# Side-chain swaps in a minibinder against 8-oxo-dGTP diphosphatase

This site on a bacterial 8-oxo-dGTP diphosphatase poses a mixed chemical problem: a binder must displace water from an exposed strand while accommodating the arginines, glutamates and hydrophobic side chains around it. The effect of each swap is inferred from predicted complexes, so both structures and outcomes are computed, not measured.

Target sequence: MRETKTIDVVCALIEDGAGRILATRRPPGKAYGGLWEFPGGKVEPGETPADALRREIREELDLEIEVGADEDAVEHHDDTGVCIRLRPFRATVRGGRLRLHEHTEFRWVLPVELDTLEWAPADRPIVARLAAGVSFRRRREATTEPPASGGAAGCGRG

Starting binder, 77 residues: MSVIRRFEERGVVMTIERDGDMLQSEFKNKDGSPIPPEYGGAALKISDYPDASDEELYEIAYKEFFQPLLAEIARRQ

The predicted pose of the binder on its target:
Amino acid sequence: MRETKTIDVVCALIEDGAGRILATRRPPGKAYGGLWEFPGGKVEPGETPADALRREIREELDLEIEVGADEDAVEHHDDTGVCIRLRPFRATVRGGRLRLHEHTEFRWVLPVELDTLEWAPADRPIVARLAAGVSFRRRREATTEPPASGGAAGCGRG
Amino acid sequence: MSVIRRFEERGVVMTIERDGDMLQSEFKNKDGSPIPPEYGGAALKISDYPDASDEELYEIAYKEFFQPLLAEIARRQ
Repeated sequence: MRETKTIDVVCALIEDGAGRILATRRPPGKAYGGLWEFPGGKVEPGETPADALRREIREELDLEIEVGADEDAVEHHDDTGVCIRLRPFRATVRGGRLRLHEHTEFRWVLPVELDTLEWAPADRPIVARLAAGVSFRRRREATTEPPASGGAAGCGRG
Repeated sequence: MSVIRRFEERGVVMTIERDGDMLQSEFKNKDGSPIPPEYGGAALKISDYPDASDEELYEIAYKEFFQPLLAEIARRQ
């Protein structure tokens, strides 16, 4: 019985302060060119997943991010016996000015609008969860979302 | 770093800045306010067009990024 080869990839769900998530468009001439994805890449030897994301986002977008909680990974199987295991992490921008180095376009998109873009196959389950999660989370967590007041006061201790 | 080319049409602006091998574009309303969240910006890699003049590059960016944005905005109205 032949074993499936698995490639571990991380991606960032980069949020703005208005509930939007950053989507980026793959360049033409690459696999799934012209389709949308969440930015990220492979974890290199000696890196943690968070370090890999910070490196990839800096290289691809000139952004400094703070990496938060991971989300459940999704798997995409291709016809060659390779499984892409894509693990998303929530993130926010801590600095930099967005510049495209690999992708051709970027958009800040509300989760309920993510389905209007054409996504690369591996990203589609994450998109579905985010779109449903906004409605589901609001219904499930209606009593606990704090207001944005108070800013970064607790974060500035370092 | 400064804007090297600007297109303005129907109250919408696309600015272009050069950033090494990239032409980086941003979209905004003429009054400076943000455009709808489905459009943020775009870029093209200059080395993909080794024979293009600067004006040819700006026209490519206009056709590839600005015209589709304008069409989308028109559909919303």

The starting binder serves as the working design until a mutant improves on it.

## 1. P37Y and G41M

Binder loop residue Pro37 rests against target Arg20 and shares a backbone hydrogen bond with Trp108, while Gly41, in the binder's fourth strand, pairs with the backbone of target Phe106. If P37Y and G41M are introduced, the predicted verdict for binding is severe impairment. No reliable complex emerges, and either larger side chain could be responsible.

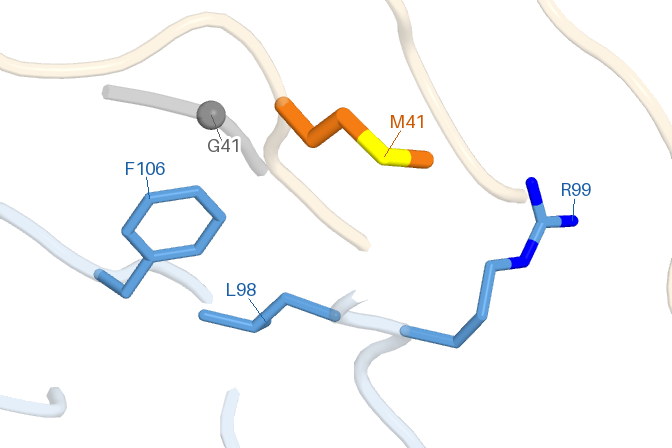
G41M near target Leu98, Arg99 and Phe106, with the old side chain gray, the new one orange and target residues blue. Each close-up shows one of several predicted models, with close polar atoms joined by dashes; the text follows the consensus of the predictions, so the two can differ.

## 2. M1Y

The binder's terminal Met1 only grazes target Arg99. In terms of predicted binding, M1Y is a step backward from the working design. Tyr1 finds no lasting partner, but contacts shift elsewhere: binder Glu17 loses its salt bridge to target Arg97, binder Asp19 gains one to Arg99, and packing against target Glu105 is lost. How the swap causes this is unclear.

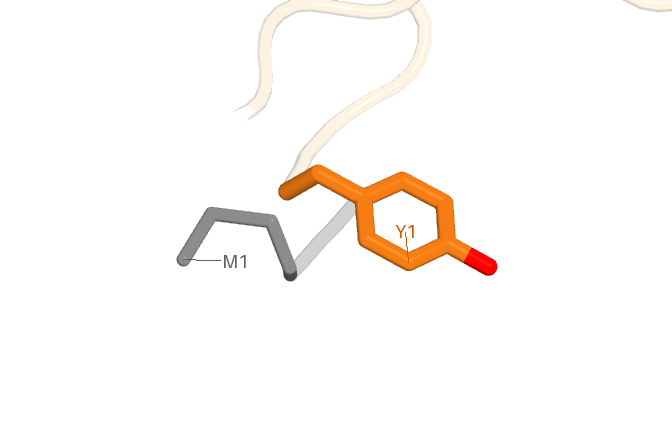
M1Y, with the old binder laid onto the new pose and no target residue near enough to draw.

## 3. Q24Y

Gln24, in the binder's third strand, lies against target Arg99 and Leu100 and hydrogen-bonds to the Leu100 backbone. Introducing Q24Y is predicted to lower binding. Tyrosine keeps these contacts, but binder Glu17 loses its salt bridge to target Arg97, so the bulkier ring may disturb nearby charge pairing.

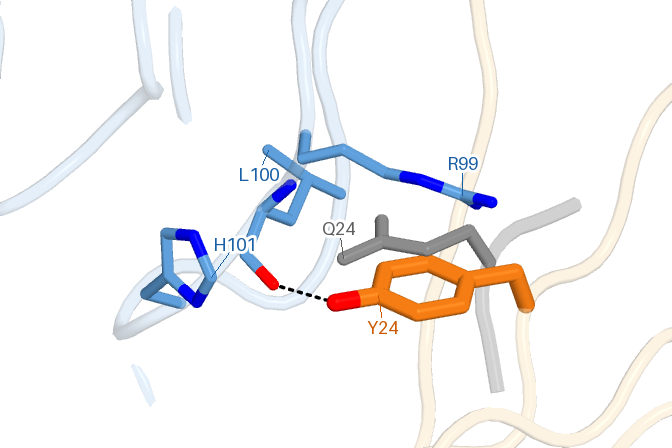
Q24Y beside target Arg99, Leu100 and His101.

## 4. Q24K

This swap puts a positive charge where neutral Gln24 meets target Arg99 and Leu100. With Q24K in place, the target is expected to be engaged less well than by the working design. Lys24 gives up the glutamine's contacts and sits near target Arg97 and Arg99, and binder Glu17 loses both its salt bridges to them. Repulsion probably outweighs the new bridges made by binder Asp19 and Glu38.

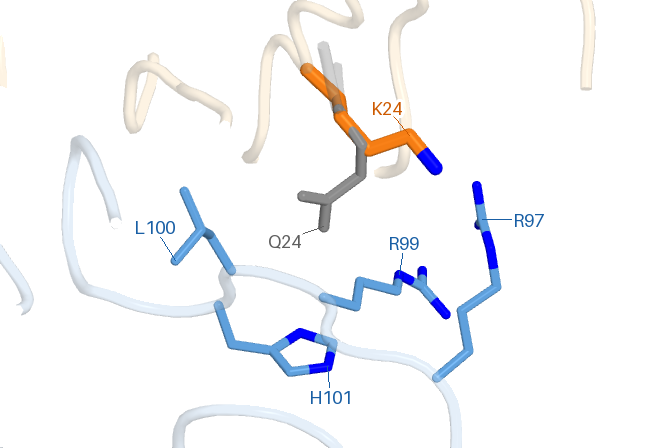
Q24K with target Arg97, Arg99, Leu100 and His101.

## 5. G41I

G41I adds a branched side chain where the binder's backbone pairs with target Phe106. The prediction flags this mutant as probably far looser than the working design. It has no dependable placement on the target, which suggests that the strands need the close approach that glycine allows.

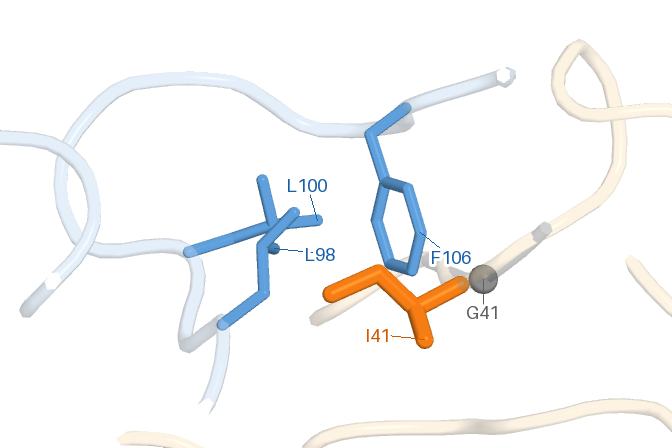
G41I laid onto the earlier pose, near target Leu98, Leu100 and Phe106.

## 6. E17K and A43K

Glu17, in the binder's second strand, forms salt bridges with target Arg97 and Arg99. Ala43, in the fourth, nestles against target Leu100 and pairs with the Thr104 backbone. For E17K with A43K, the computed verdict is a large loss of binding. No convincing pose remains; charge reversal and crowding are both plausible causes, and this mutant cannot separate them.

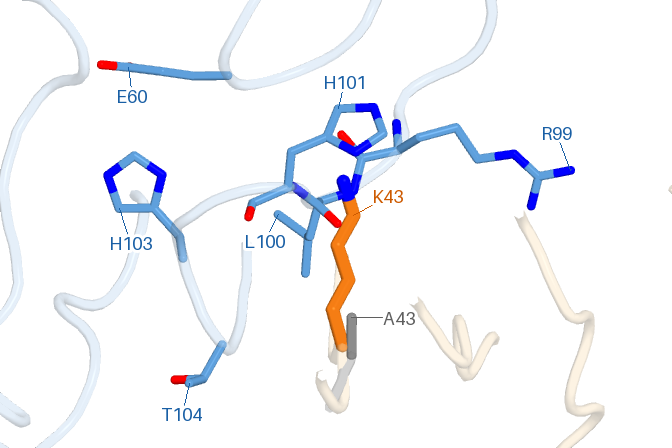
A43K laid onto the earlier pose, near target Arg99, Leu100 and Thr104.

## 7. G41L

G41L replaces the glycine opposite target Phe106 with a side chain that branches farther out than isoleucine's. For predicted binding, it is a large step backward. The complex is again uncertain, pointing to bulk as the problem, wherever the branch lies.

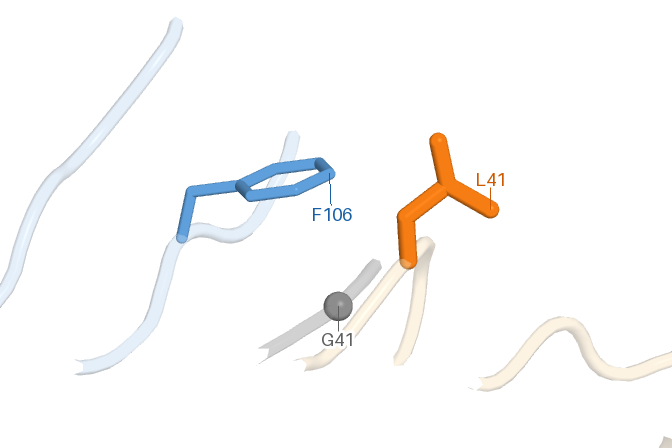
G41L beside target Phe106.

## 8. A43D

A43D places a carboxylate where the binder's alanine meets target Leu100 and Thr104. Introducing it is expected to reduce binding sharply. No trustworthy contacts can be assigned, but a larger, charged group probably suits this close, nonpolar contact poorly.

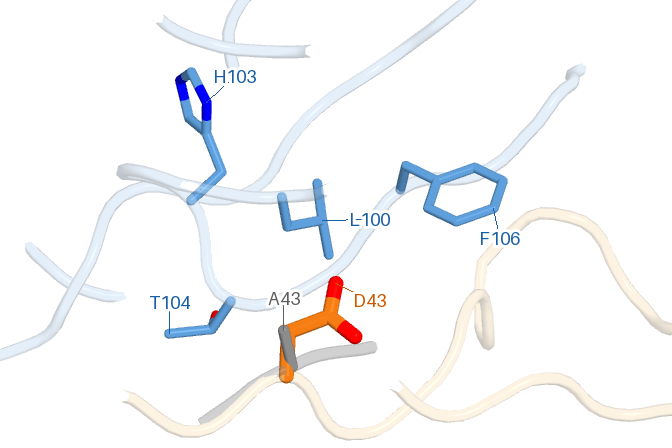
A43D laid onto the earlier pose, near target Leu100, His103, Thr104 and Phe106.

## 9. E26I and A43E

Glu26, in the binder's third strand, forms a salt bridge with target Arg97, and binder Ala43 adjoins Leu100. With E26I and A43E in place, modelled engagement is much worse than for the working design. The binder has no well-defined position. Removing one acid from its partner and pressing another against a leucine may both contribute.

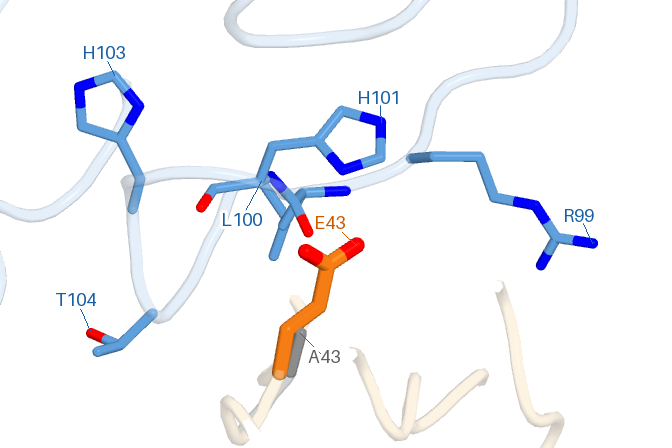
A43E laid onto the earlier pose, near target Arg99, Leu100 and Thr104.

## 10. G41R

G41R brings a long, flexible, charged side chain to the position paired with target Phe106. This mutant is predicted to bind far more loosely than the working design. It yields no credible complex, so the apparent lack of room extends to polar side chains.

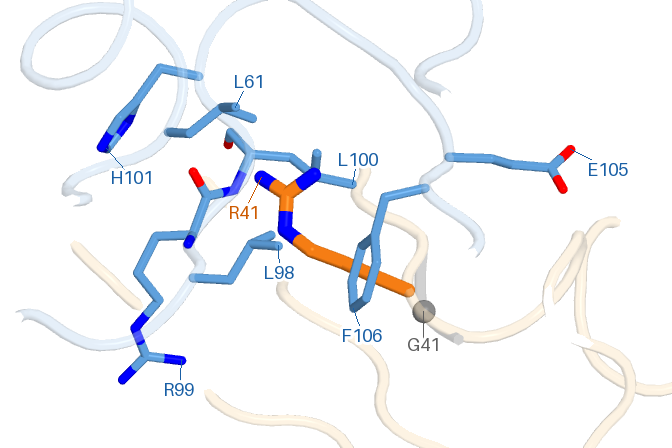
G41R laid onto the earlier pose, near target Leu98, Leu100, Glu105 and Phe106.

## 11. D19I and Q24I

Asp19, in the binder's second strand, brushes target Arg99 and His101, while binder Gln24 bonds to the Leu100 backbone. If D19I and Q24I are introduced, the predicted result is greatly impaired binding. The pose is unresolved. Isoleucine cannot supply glutamine's side-chain hydrogen bond, although the loss of Asp19 may also matter.

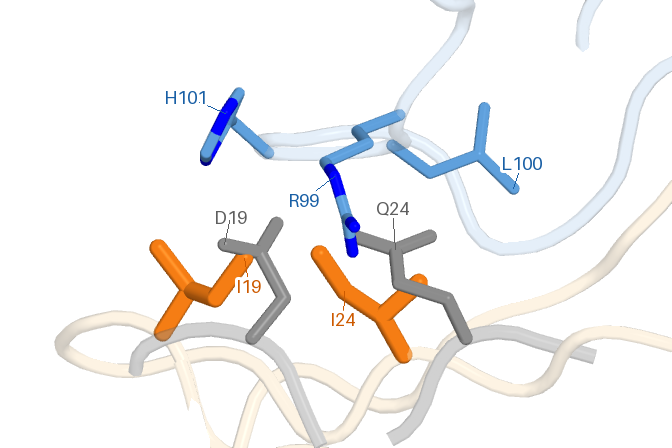
Q24I and D19I with target Arg99, Leu100 and His101.

## 12. Q24D and A43K

Binder Gln24 and Ala43 both touch target Leu100. In terms of computed binding, Q24D with A43K falls far behind the working design. No reliable arrangement is found. Aspartate may be too short to replace glutamine, and lysine too large to replace alanine.

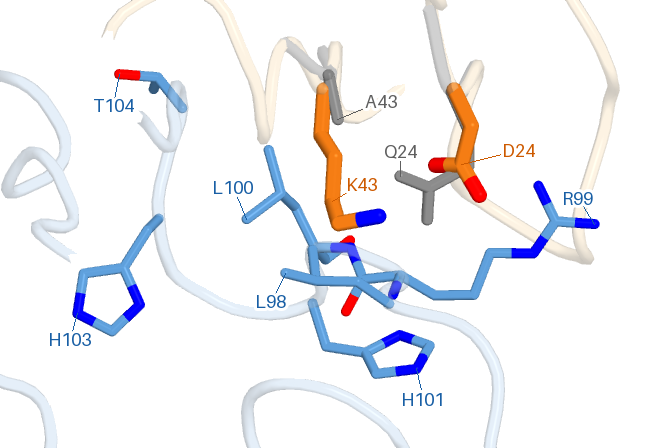
Q24D and A43K laid onto the earlier pose, near target Arg99, Leu100, His101 and Thr104.

## 13. A42G and A43D

In the binder's fourth strand, Ala42 leans on target Glu105 and Ala43 on Leu100. Introducing A42G and A43D is predicted to weaken binding greatly. The complex is undetermined, as with A43D alone, so any flexibility added by glycine apparently fails to accommodate the aspartate.

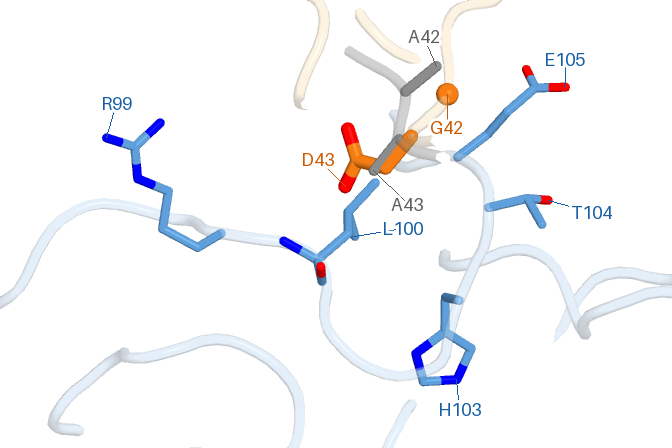
A43D and A42G laid onto the earlier pose, near target Leu100, Thr104 and Glu105.

## 14. A43L

A43L enlarges the binder side chain facing target Leu100 while keeping it nonpolar. With this swap in place, the target is expected to be held far less well. No dependable pose results even without a charge, making size the likeliest constraint at position 43.

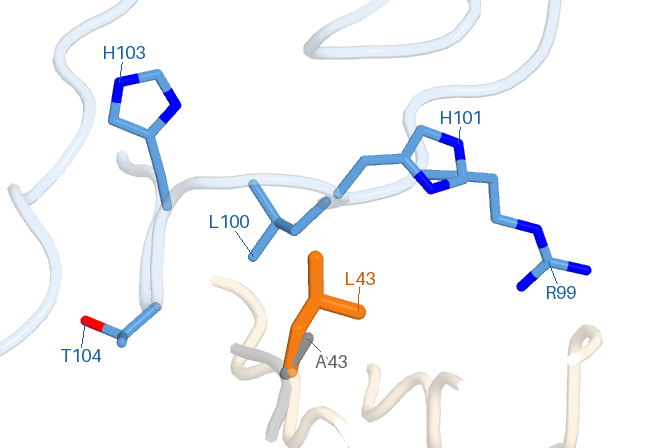
A43L laid onto the earlier pose, near target Leu100, His103 and Thr104.

## 15. E38G

Binder loop residue Glu38 hydrogen-bonds through its backbone to target Arg107, but its acid lies near target Glu113. The prediction flags E38G as probably tighter than the working design, and the swap is carried forward. Gly38 forms a backbone hydrogen bond with target Trp108. Binder Arg76 no longer sits near the like-charged Arg107, though binder Phe65 loses contact with Glu105. Reduced repulsion and a more pliable loop plausibly explain the gain.

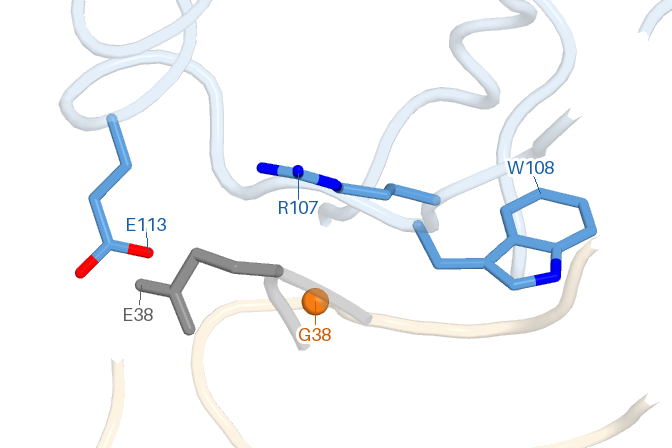
E38G with target Arg107, Trp108 and Glu113.

## 16. M1Q and Y39F

In the new working design, Met1 skims target Arg97 and loop residue Tyr39 rests on target Arg107. If M1Q and Y39F are added, the predicted verdict is improved binding, and both are kept. Gln1 has no stable contact, whereas Phe39 settles against target Arg20 and Trp108 and pairs with the Trp108 backbone. Binder Pro37 now meets target Val109, and binder Arg76 gains a salt bridge to Glu113 and a hydrogen bond to Thr116. Losing the hydroxyl may let the ring reseat the loop, but neither swap is tested alone.

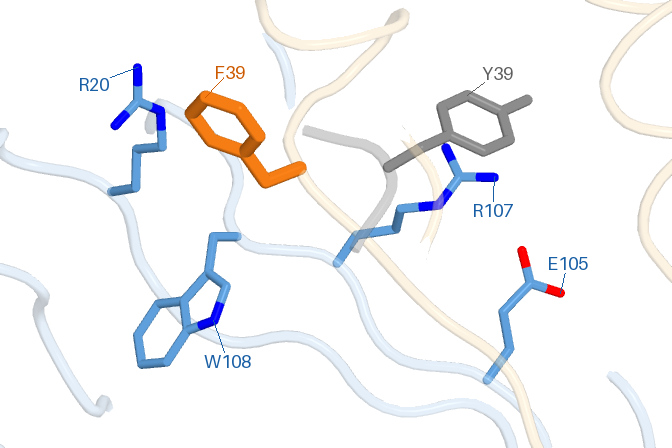
Y39F with target Arg20, Glu105, Arg107 and Trp108.

## 17. P37R and L69Q

Binder Pro37 lies against target Val109, and Leu69, in the binder's helix, only just reaches Arg107. In terms of predicted binding, P37R with L69Q is a step backward, and neither is retained. Arg37 makes only glancing contact with target Arg20 and Trp108, Gln69 remains marginal, and binder Phe39 loses its packing on Arg20. Proline's rigidity may help position the loop, though an effect of L69Q cannot be excluded.

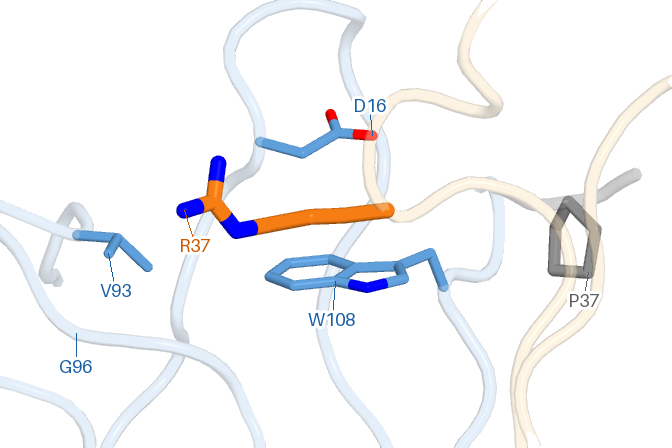
P37R, with the old binder laid onto the new pose, and target Asp16, Val93, Gly96 and Trp108.

## The final design and the target's preferences

The best design carries M1Q, E38G and Y39F. Its interface is modelled with confidence, and its predicted binding is far better than the starting binder's.

Final sequence: QSVIRRFEERGVVMTIERDGDMLQSEFKNKDGSPIPPGFGGAALKISDYPDASDEELYEIAYKEFFQPLLAEIARRQ

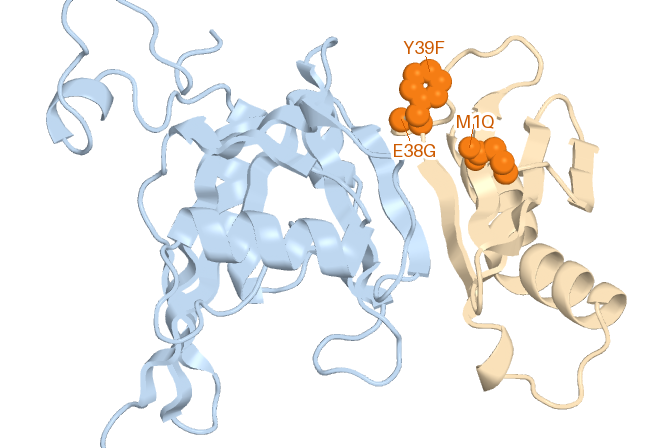
The final complex, with the target pale blue, the binder pale orange and the side chains changed by M1Q, E38G and Y39F as orange spheres.

The predictions favor a binder strand that pairs closely with the backbone of target Thr104 and Phe106, with glycine at binder position 41 and alanine at 43. Every mutant with a larger residue at either position fares far worse, whether that residue is charged or nonpolar. Alongside this strand, they favor neutral Gln24 bonding to the target's Leu100 backbone, with tyrosine and lysine both best avoided. Binder Glu17 and Glu26 complement the patch formed by target Arg97 and Arg99, although neither acid is tested alone.

In the binder's loop, the favored combination is Pro37 against target Val109, glycine at 38 in place of an acid near target Glu113, and Phe39 against target Arg20 and Trp108. Arg76 in the binder's helix adds polar contacts to target Glu113 and Thr116. Overall, the predictions favor avoiding bulk on the paired strand and like charges across the interface, and keeping the loop able to lie against the target's backbone.